The target was the tail terminator protein: MNKDIFVALCDRLEKEVPSLRWIDEDLGQLNVGNSTRPAVDFPCCLIDIEYSGCRDLTDPCQLVDLKVTLKLAFPYQGESYSKAPEKVREKALDRYAVVSEVHDCLQGWTADEMFSPLSRRSGRPSVMAGGIKTYTLVYNTTFEEYQ

The starting binder was a 94-residue minibinder: GAEEILKKVKKLTKRLEDVKKALNASDDANEQKDYFDEALDLLQEIWRLLKQYEANGGDPKIFKKYADKAPQIFHETVKIYHRKQRENQKKARQ

The predicted pose of the binder on its target:
Amino acid sequence: MNKDIFVALCDRLEKEVPSLRWIDEDLGQLNVGNSTRPAVDFPCCLIDIEYSGCRDLTDPCQLVDLKVTLKLAFPYQGESYSKAPEKVREKALDRYAVVSEVHDCLQGWTADEMFSPLSRRSGRPSVMAGGIKTYTLVYNTTFEEYQ
Amino acid sequence: GAEEILKKVKKLTKRLEDVKKALNASDDANEQKDYFDEALDLLQEIWRLLKQYEANGGDPKIFKKYADKAPQIFHETVKIYHRKQRENQKKARQ
Repeated sequence: MNKDIFVALCDRLEKEVPSLRWIDEDLGQLNVGNSTRPAVDFPCCLIDIEYSGCRDLTDPCQLVDLKVTLKLAFPYQGESYSKAPEKVREKALDRYAVVSEVHDCLQGWTADEMFSPLSRRSGRPSVMAGGIKTYTLVYNTTFEEYQ
Repeated sequence: GAEEILKKVKKLTKRLEDVKKALNASDDANEQKDYFDEALDLLQEIWRLLKQYEANGGDPKIFKKYADKAPQIFHETVKIYHRKQRENQKKARQ
């Protein structure tokens, strides 16, 4: 796996989306078994990088297709007596704002020509046990990798 | 033999150069993608033929010439394609 791409993503997100409290590789931190909470701070961005296609070009070089998956996670459950309708909407808007900030800084970004302009493939909201709201953003890119 | 293989390498390398130029001149995203896909196929075939040329006793100097040239043309094509992708994304945002 190419650590330079992972580092570039972390650095970009730290700079452009300062509200993210935790940026890390996705190691299944949100899938807590008998634990009542994951070992991350919220809001967090968990990154998965997949070599979705590798094609030989020359002996030392492959053309690599990358699938970058960002799981953005937020706590959304609170105490019921603090959930006025306007406060619920405000929390939703805050989450959407963070998602928008992430997308705005990544769409079209090349990390100084390290890879082709990132392009969002999909975005999917979900809810996990323990009152965690997630947004999974998938980006595609391509780069030449030398041995 | 090696002479026949070299003839194909020369032909495909010329086509690769022509594809690079056509991609650069194109303003249509679908056409650009088609040219890029063709350039990729061309490099892969050129490389396969170059290895056959070497295996059939081909001249090492000629092998090196095309082993340097064809990947360089493709690398230039990648840079053009990335620029076109940035331009297309910029237009879509407006």

The site had two main parts. Binder helix 2 lay against a target strand bearing Asp56, Leu57 and Thr58, together with the loop residue Asp59 and nearby Leu63. Binder helix 3 ran from the same strand past target Glu144 to a loop bearing Glu113, Ser116 and Pro117. All structures and binding outcomes here were predicted from computer models, and none was measured. Each mutant was compared with the baseline, the best design up to that point.

## Mutant 1: Gln85

Gln85→Phe ranked worse than the starting design. The glutamine, on helix 3, had rested against target Pro117. Although aromatic rings often stack well on proline, this mutant could not be placed reliably on the target, so the cause remained unclear.

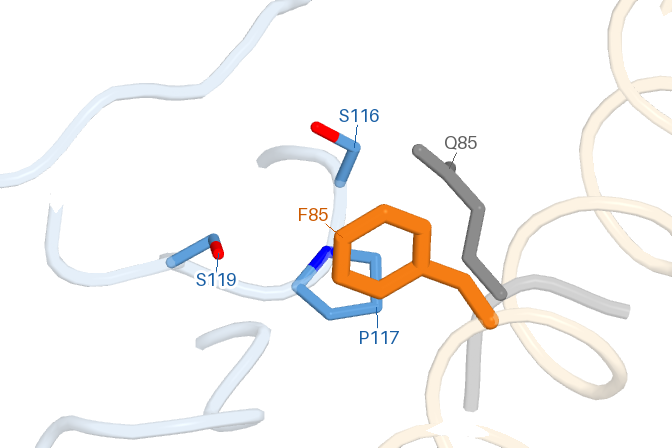
Gln85→Phe is shown with the old side chain in gray, the new one in orange, and target Ser116, Pro117 and Ser119 in blue. Only one of the repeated predictions is pictured each time, with dashes for its possible hydrogen bonds; a bond that most other predictions lack is treated as absent in the text.

## Mutant 2: Lys79

Lys79→Tyr weakened predicted binding. This helix 3 lysine had made no consistent contact with the target, and the mutant's placement was uncertain, so the contacts did not explain the loss.

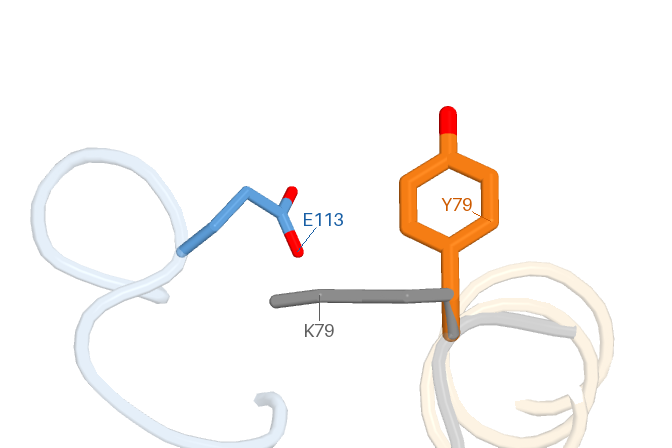
Lys79→Tyr is overlaid on the earlier design's pose, near target Glu113.

## Mutant 3: Leu40

Leu40→Asp came out far behind in the prediction. From helix 2, the leucine had nestled against target Leu57 and Leu63. The mutant had no dependable bound arrangement, plausibly because burying a carboxylate against hydrophobic residues strips away its water without supplying a polar partner.

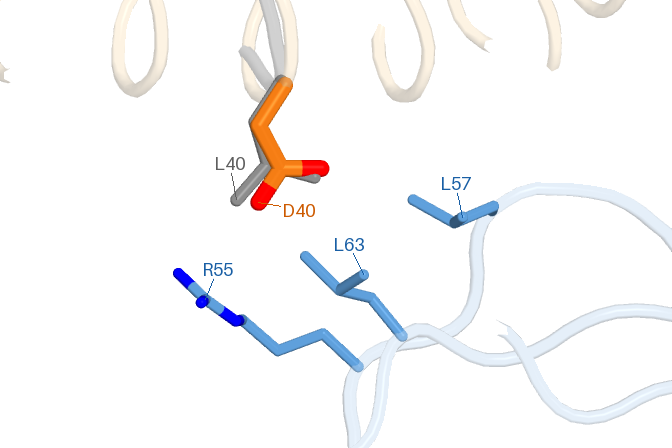
Leu40→Asp is overlaid on the earlier design's pose, beside target Arg55, Leu57 and Leu63.

## Mutant 4: Gln89

With Gln89→Tyr, predicted affinity decreased. The glutamine, late in helix 3, had formed a hydrogen bond to the backbone of target Leu118. The new complex was uncertain, but a rigid phenol may have been unable to replace the flexible amide.

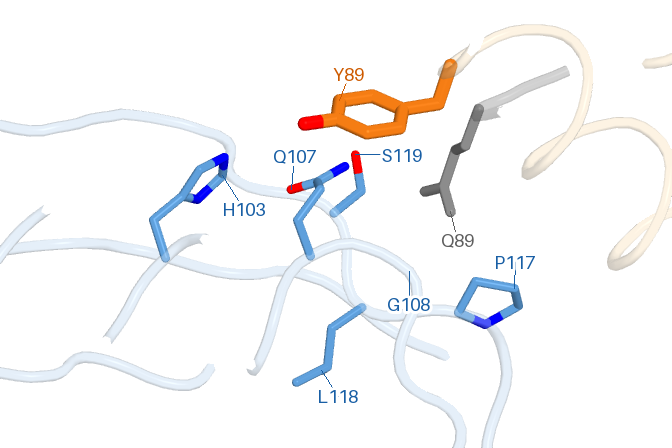
Gln89→Tyr appears with target residues including Pro117, Leu118 and Ser119.

## Mutant 5: Arg93

Arg93→Met ranked about the same and was not kept. Near the binder's C-terminus, the arginine had only grazed target Gln107, and methionine found no lasting partner. The position appeared to contribute little.

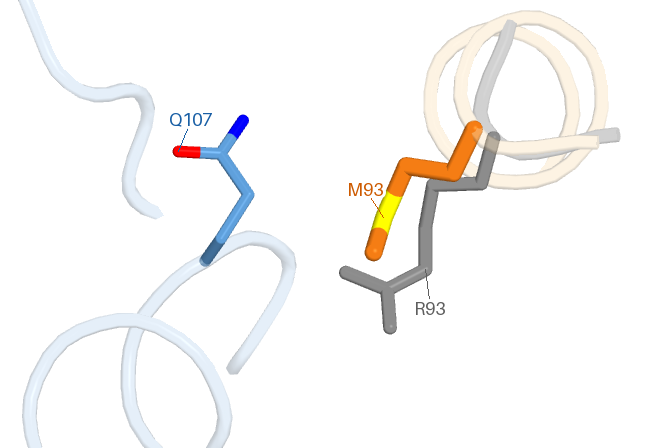
Arg93→Met is shown near target Gln107.

## Mutant 6: His75

His75→Asn ranked worse. The histidine had linked helix 3 to target Glu144 through a hydrogen bond. Asparagine can also donate hydrogen bonds but may have been too short here, although the model was too uncertain to show this.

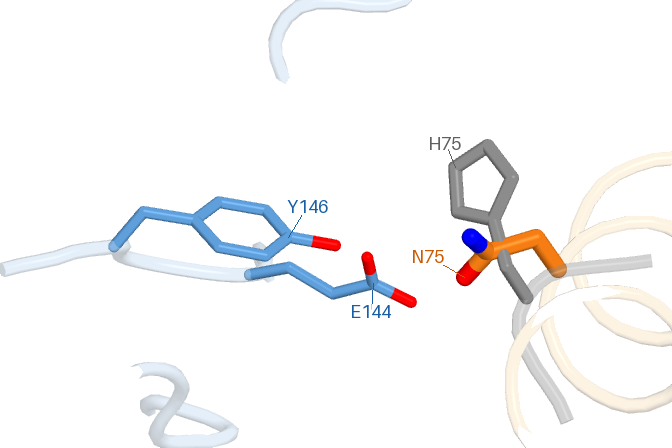
His75→Asn is drawn with target Glu144 and Tyr146.

## Mutant 7: Gln44

Predicted binding was weaker with Gln44→Glu. The helix 2 glutamine had hydrogen-bonded to the backbone of target Asp56, whereas the mutant lacked a well-defined placement. Glutamate has a similar shape but no amide donor, and its charge may have been unwelcome near an aspartate.

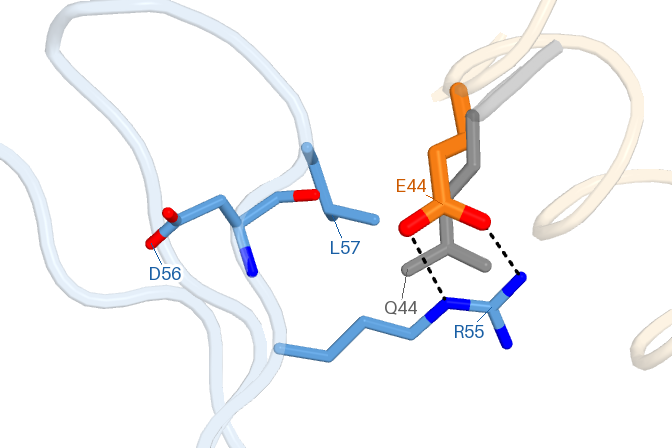
Gln44→Glu appears beside target Arg55, Asp56 and Leu57.

## Mutant 8: Phe36

Phe36→Met came out behind in the prediction. The ring, on helix 2, had leaned on target Leu63. No trustworthy complex emerged with methionine, which is also hydrophobic but perhaps lacked the broad face needed there.

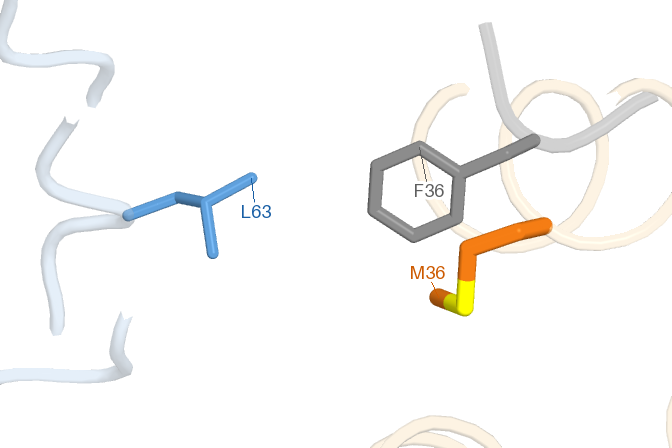
Phe36→Met is shown with target Leu63.

## Mutant 9: Arg83

Arg83→Lys left the ranking essentially unchanged, and the starting design remained the baseline. Neither side chain engaged the target consistently from this helix 3 position, and the positive charge was preserved.

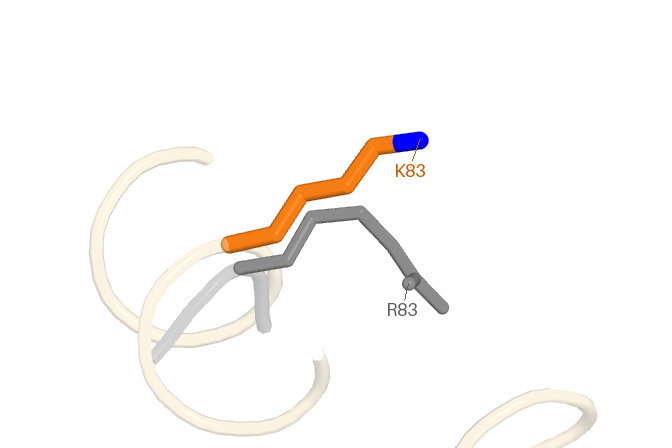
Arg83→Lys is shown with no target residue near enough to draw.

## Mutant 10: Leu40

Leu40→Ile ranked far better and became the baseline. Leucine had touched target Leu57 and Leu63. Isoleucine retained only Leu63, while binder Leu43 gained contact with target Thr58. Moving the side-chain branch closer to the backbone may have let helix 2 settle more favorably while staying hydrophobic, although these modest shifts did not fully explain so large a gain.

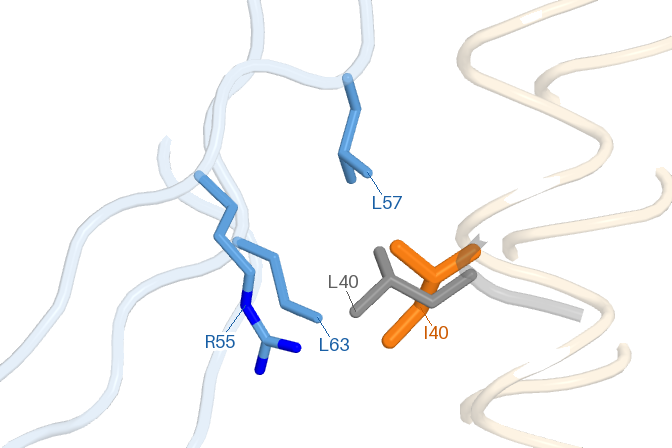
Leu40→Ile is drawn with target Arg55, Leu57 and Leu63.

## Mutant 11: Phe36

Phe36→Ile, made on the Ile40 baseline, decreased predicted affinity. The shorter isoleucine lost the ring's contact with target Leu63. Together with the methionine result, this suggested that shape and reach mattered as well as hydrophobicity.

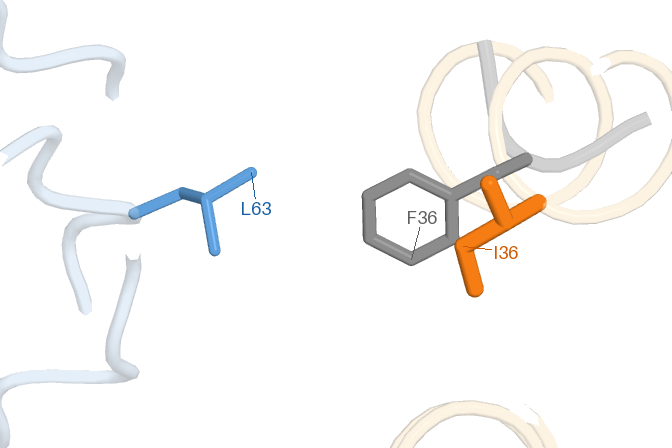
Phe36→Ile appears with target Leu63.

## Mutant 12: His82

His82→Phe increased predicted affinity and was carried forward with Ile40. On helix 3, histidine had lain against target Ser116 and Pro117, whereas phenylalanine met Glu113, Phe115 and Ser116. The less polar ring probably suited the nonpolar surfaces of this loop, enough to offset the loss of the hydrogen bond from binder Gln89 to the target Leu118 backbone.

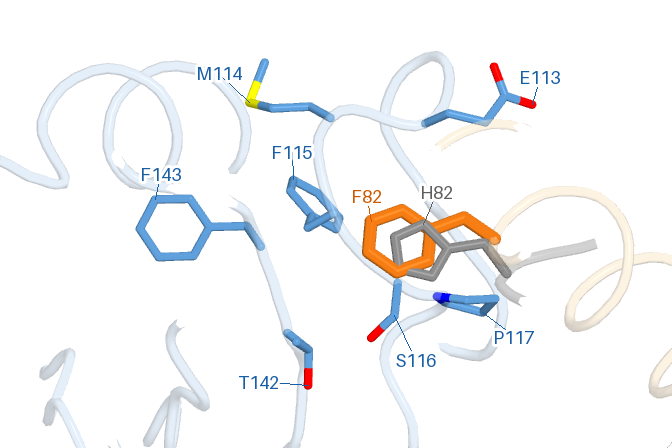
His82→Phe is shown with target Glu113 through Pro117, Thr142 and Phe143.

## Mutant 13: Phe82

Phe82→Tyr ranked worse than the new baseline. Tyrosine stayed against target Phe115 and Ser116 and hydrogen-bonded to the Thr142 backbone. It lost contact with target Glu113, which formed a salt bridge with binder Lys79. The new polar interactions may not have repaid the cost of removing water from the hydroxyl.

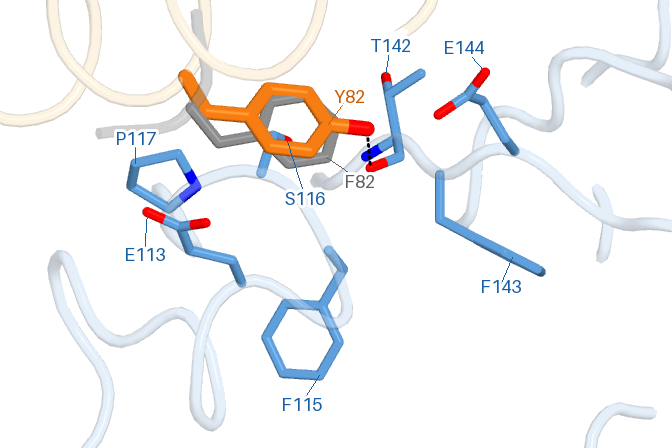
Phe82→Tyr appears among target residues including Glu113, Phe115, Ser116 and Thr142.

## Mutant 14: Pro71

Pro71→His came out ahead in the prediction and joined Ile40 and Phe82 in the baseline. The helix 3 proline had only brushed target Thr58. Histidine hydrogen-bonded to that residue and fitted against it, Pro60 and Tyr146, so its reach and polar ring probably both helped.

Elsewhere, binder Trp47, Phe82 and Gln89 gained contacts with target Pro60, Met114 and Pro117, respectively, while binder Ile40 lost its contact with target Leu63.

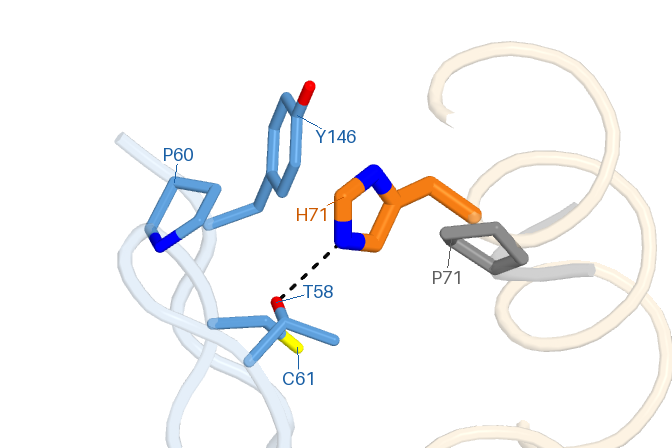
Pro71→His is drawn with target Thr58, Pro60, Cys61 and Tyr146.

## Mutant 15: Phe82

Phe82→Trp weakened predicted binding. Tryptophan preserved the contacts with target Glu113 through Ser116 and Phe143 and added Pro117 and Thr142, while binder Arg86 also reached Pro117. Wider contact did not account for the loss, but the larger ring may have crowded the loop.

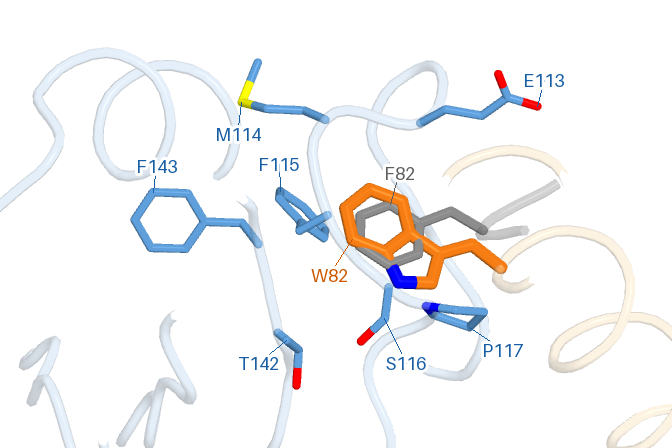
Phe82→Trp is shown beside target Glu113 through Pro117, Thr142 and Phe143.

## Mutant 16: Trp47

Predicted affinity decreased with Trp47→His. On helix 2, tryptophan had covered target Thr58, Asp59 and Pro60 and hydrogen-bonded to Asp59. Histidine kept all but the Pro60 contact and added a bond to the Asp59 backbone. However, binder His71 lost its hydrogen bond to Thr58 and its packing against Thr58 and Pro60, suggesting that the large indole had helped seat both helices.

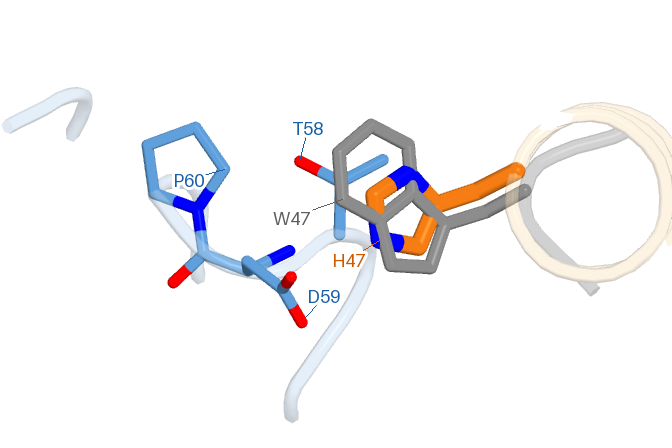
Trp47→His appears with target Thr58, Asp59 and Pro60.

## Mutant 17: Glu76

Glu76→Gln came out roughly level in the prediction and was not retained. Neither residue held a persistent target contact from this helix 3 position, so the charge apparently mattered little.

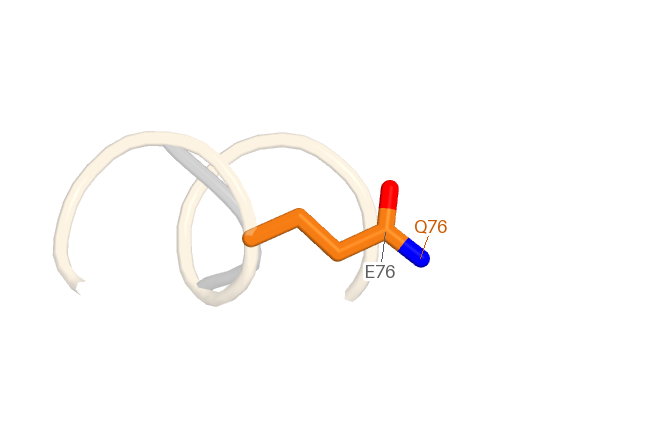
Glu76→Gln is shown without target residues, none being close enough to draw.

## Mutant 18: His71

His71→Val ranked far worse. Valine still touched target Tyr146 but gave up the Thr58 hydrogen bond and the packing against Thr58 and Pro60. Binder Gln44 also lost contact with target Leu57. Like proline, valine probably lacked the length and polar group needed to bridge this part of the site.

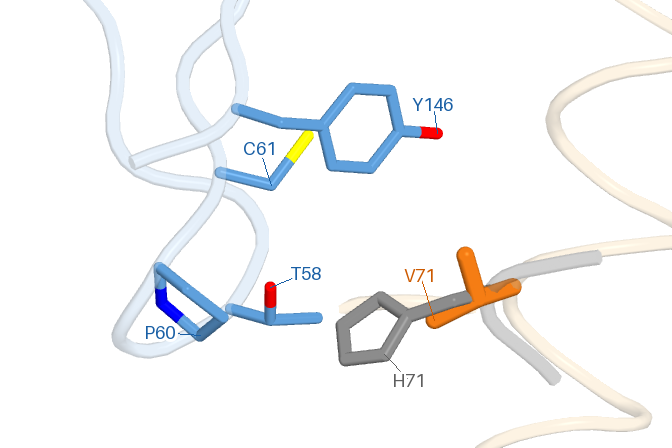
His71→Val is drawn beside target Thr58, Pro60, Cys61 and Tyr146.

## The resulting design

The best design carried Leu40→Ile + Pro71→His + His82→Phe. It ranked far better than the start, and its interface was modeled with confidence.

Its sequence was: GAEEILKKVKKLTKRLEDVKKALNASDDANEQKDYFDEAIDLLQEIWRLLKQYEANGGDPKIFKKYADKAHQIFHETVKIYFRKQRENQKKARQ

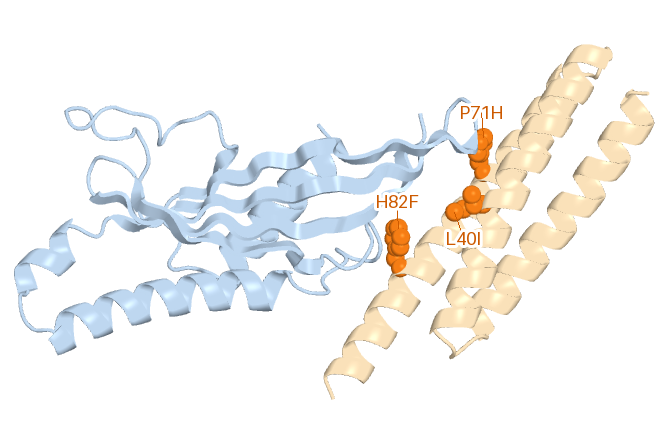
The whole final complex is shown with the target in pale blue, the binder in pale orange, and side chains that differ from the start as orange spheres.

Along the target strands, the predictions favored a well-shaped hydrophobic face on binder helix 2, with Phe36 against Leu63, Leu43 against Leu57 and Thr58, and Trp47 spanning Thr58 to Pro60. Isoleucine was preferred at binder position 40, even though its direct contact did not persist. Binder Gln44 supplied an amide for the Asp56 backbone, and Lys51, which was never varied, formed a salt bridge with Asp59.

On binder helix 3, the predictions favored histidines at positions 71 and 75, hydrogen-bonded to target Thr58 and Glu144. They also favored phenylalanine at 82 against the target's Glu113 to Ser116 loop, and glutamines at 85 and 89 beside target Pro117.

The predictions disfavored negative charge at binder positions 40 and 44, smaller replacements for the rings at 36, 47, 71 and 75, and the aromatic residues tried at 79, 85 and 89. At position 82, a more polar or larger ring ranked below phenylalanine even when it added hydrogen bonds or contacts.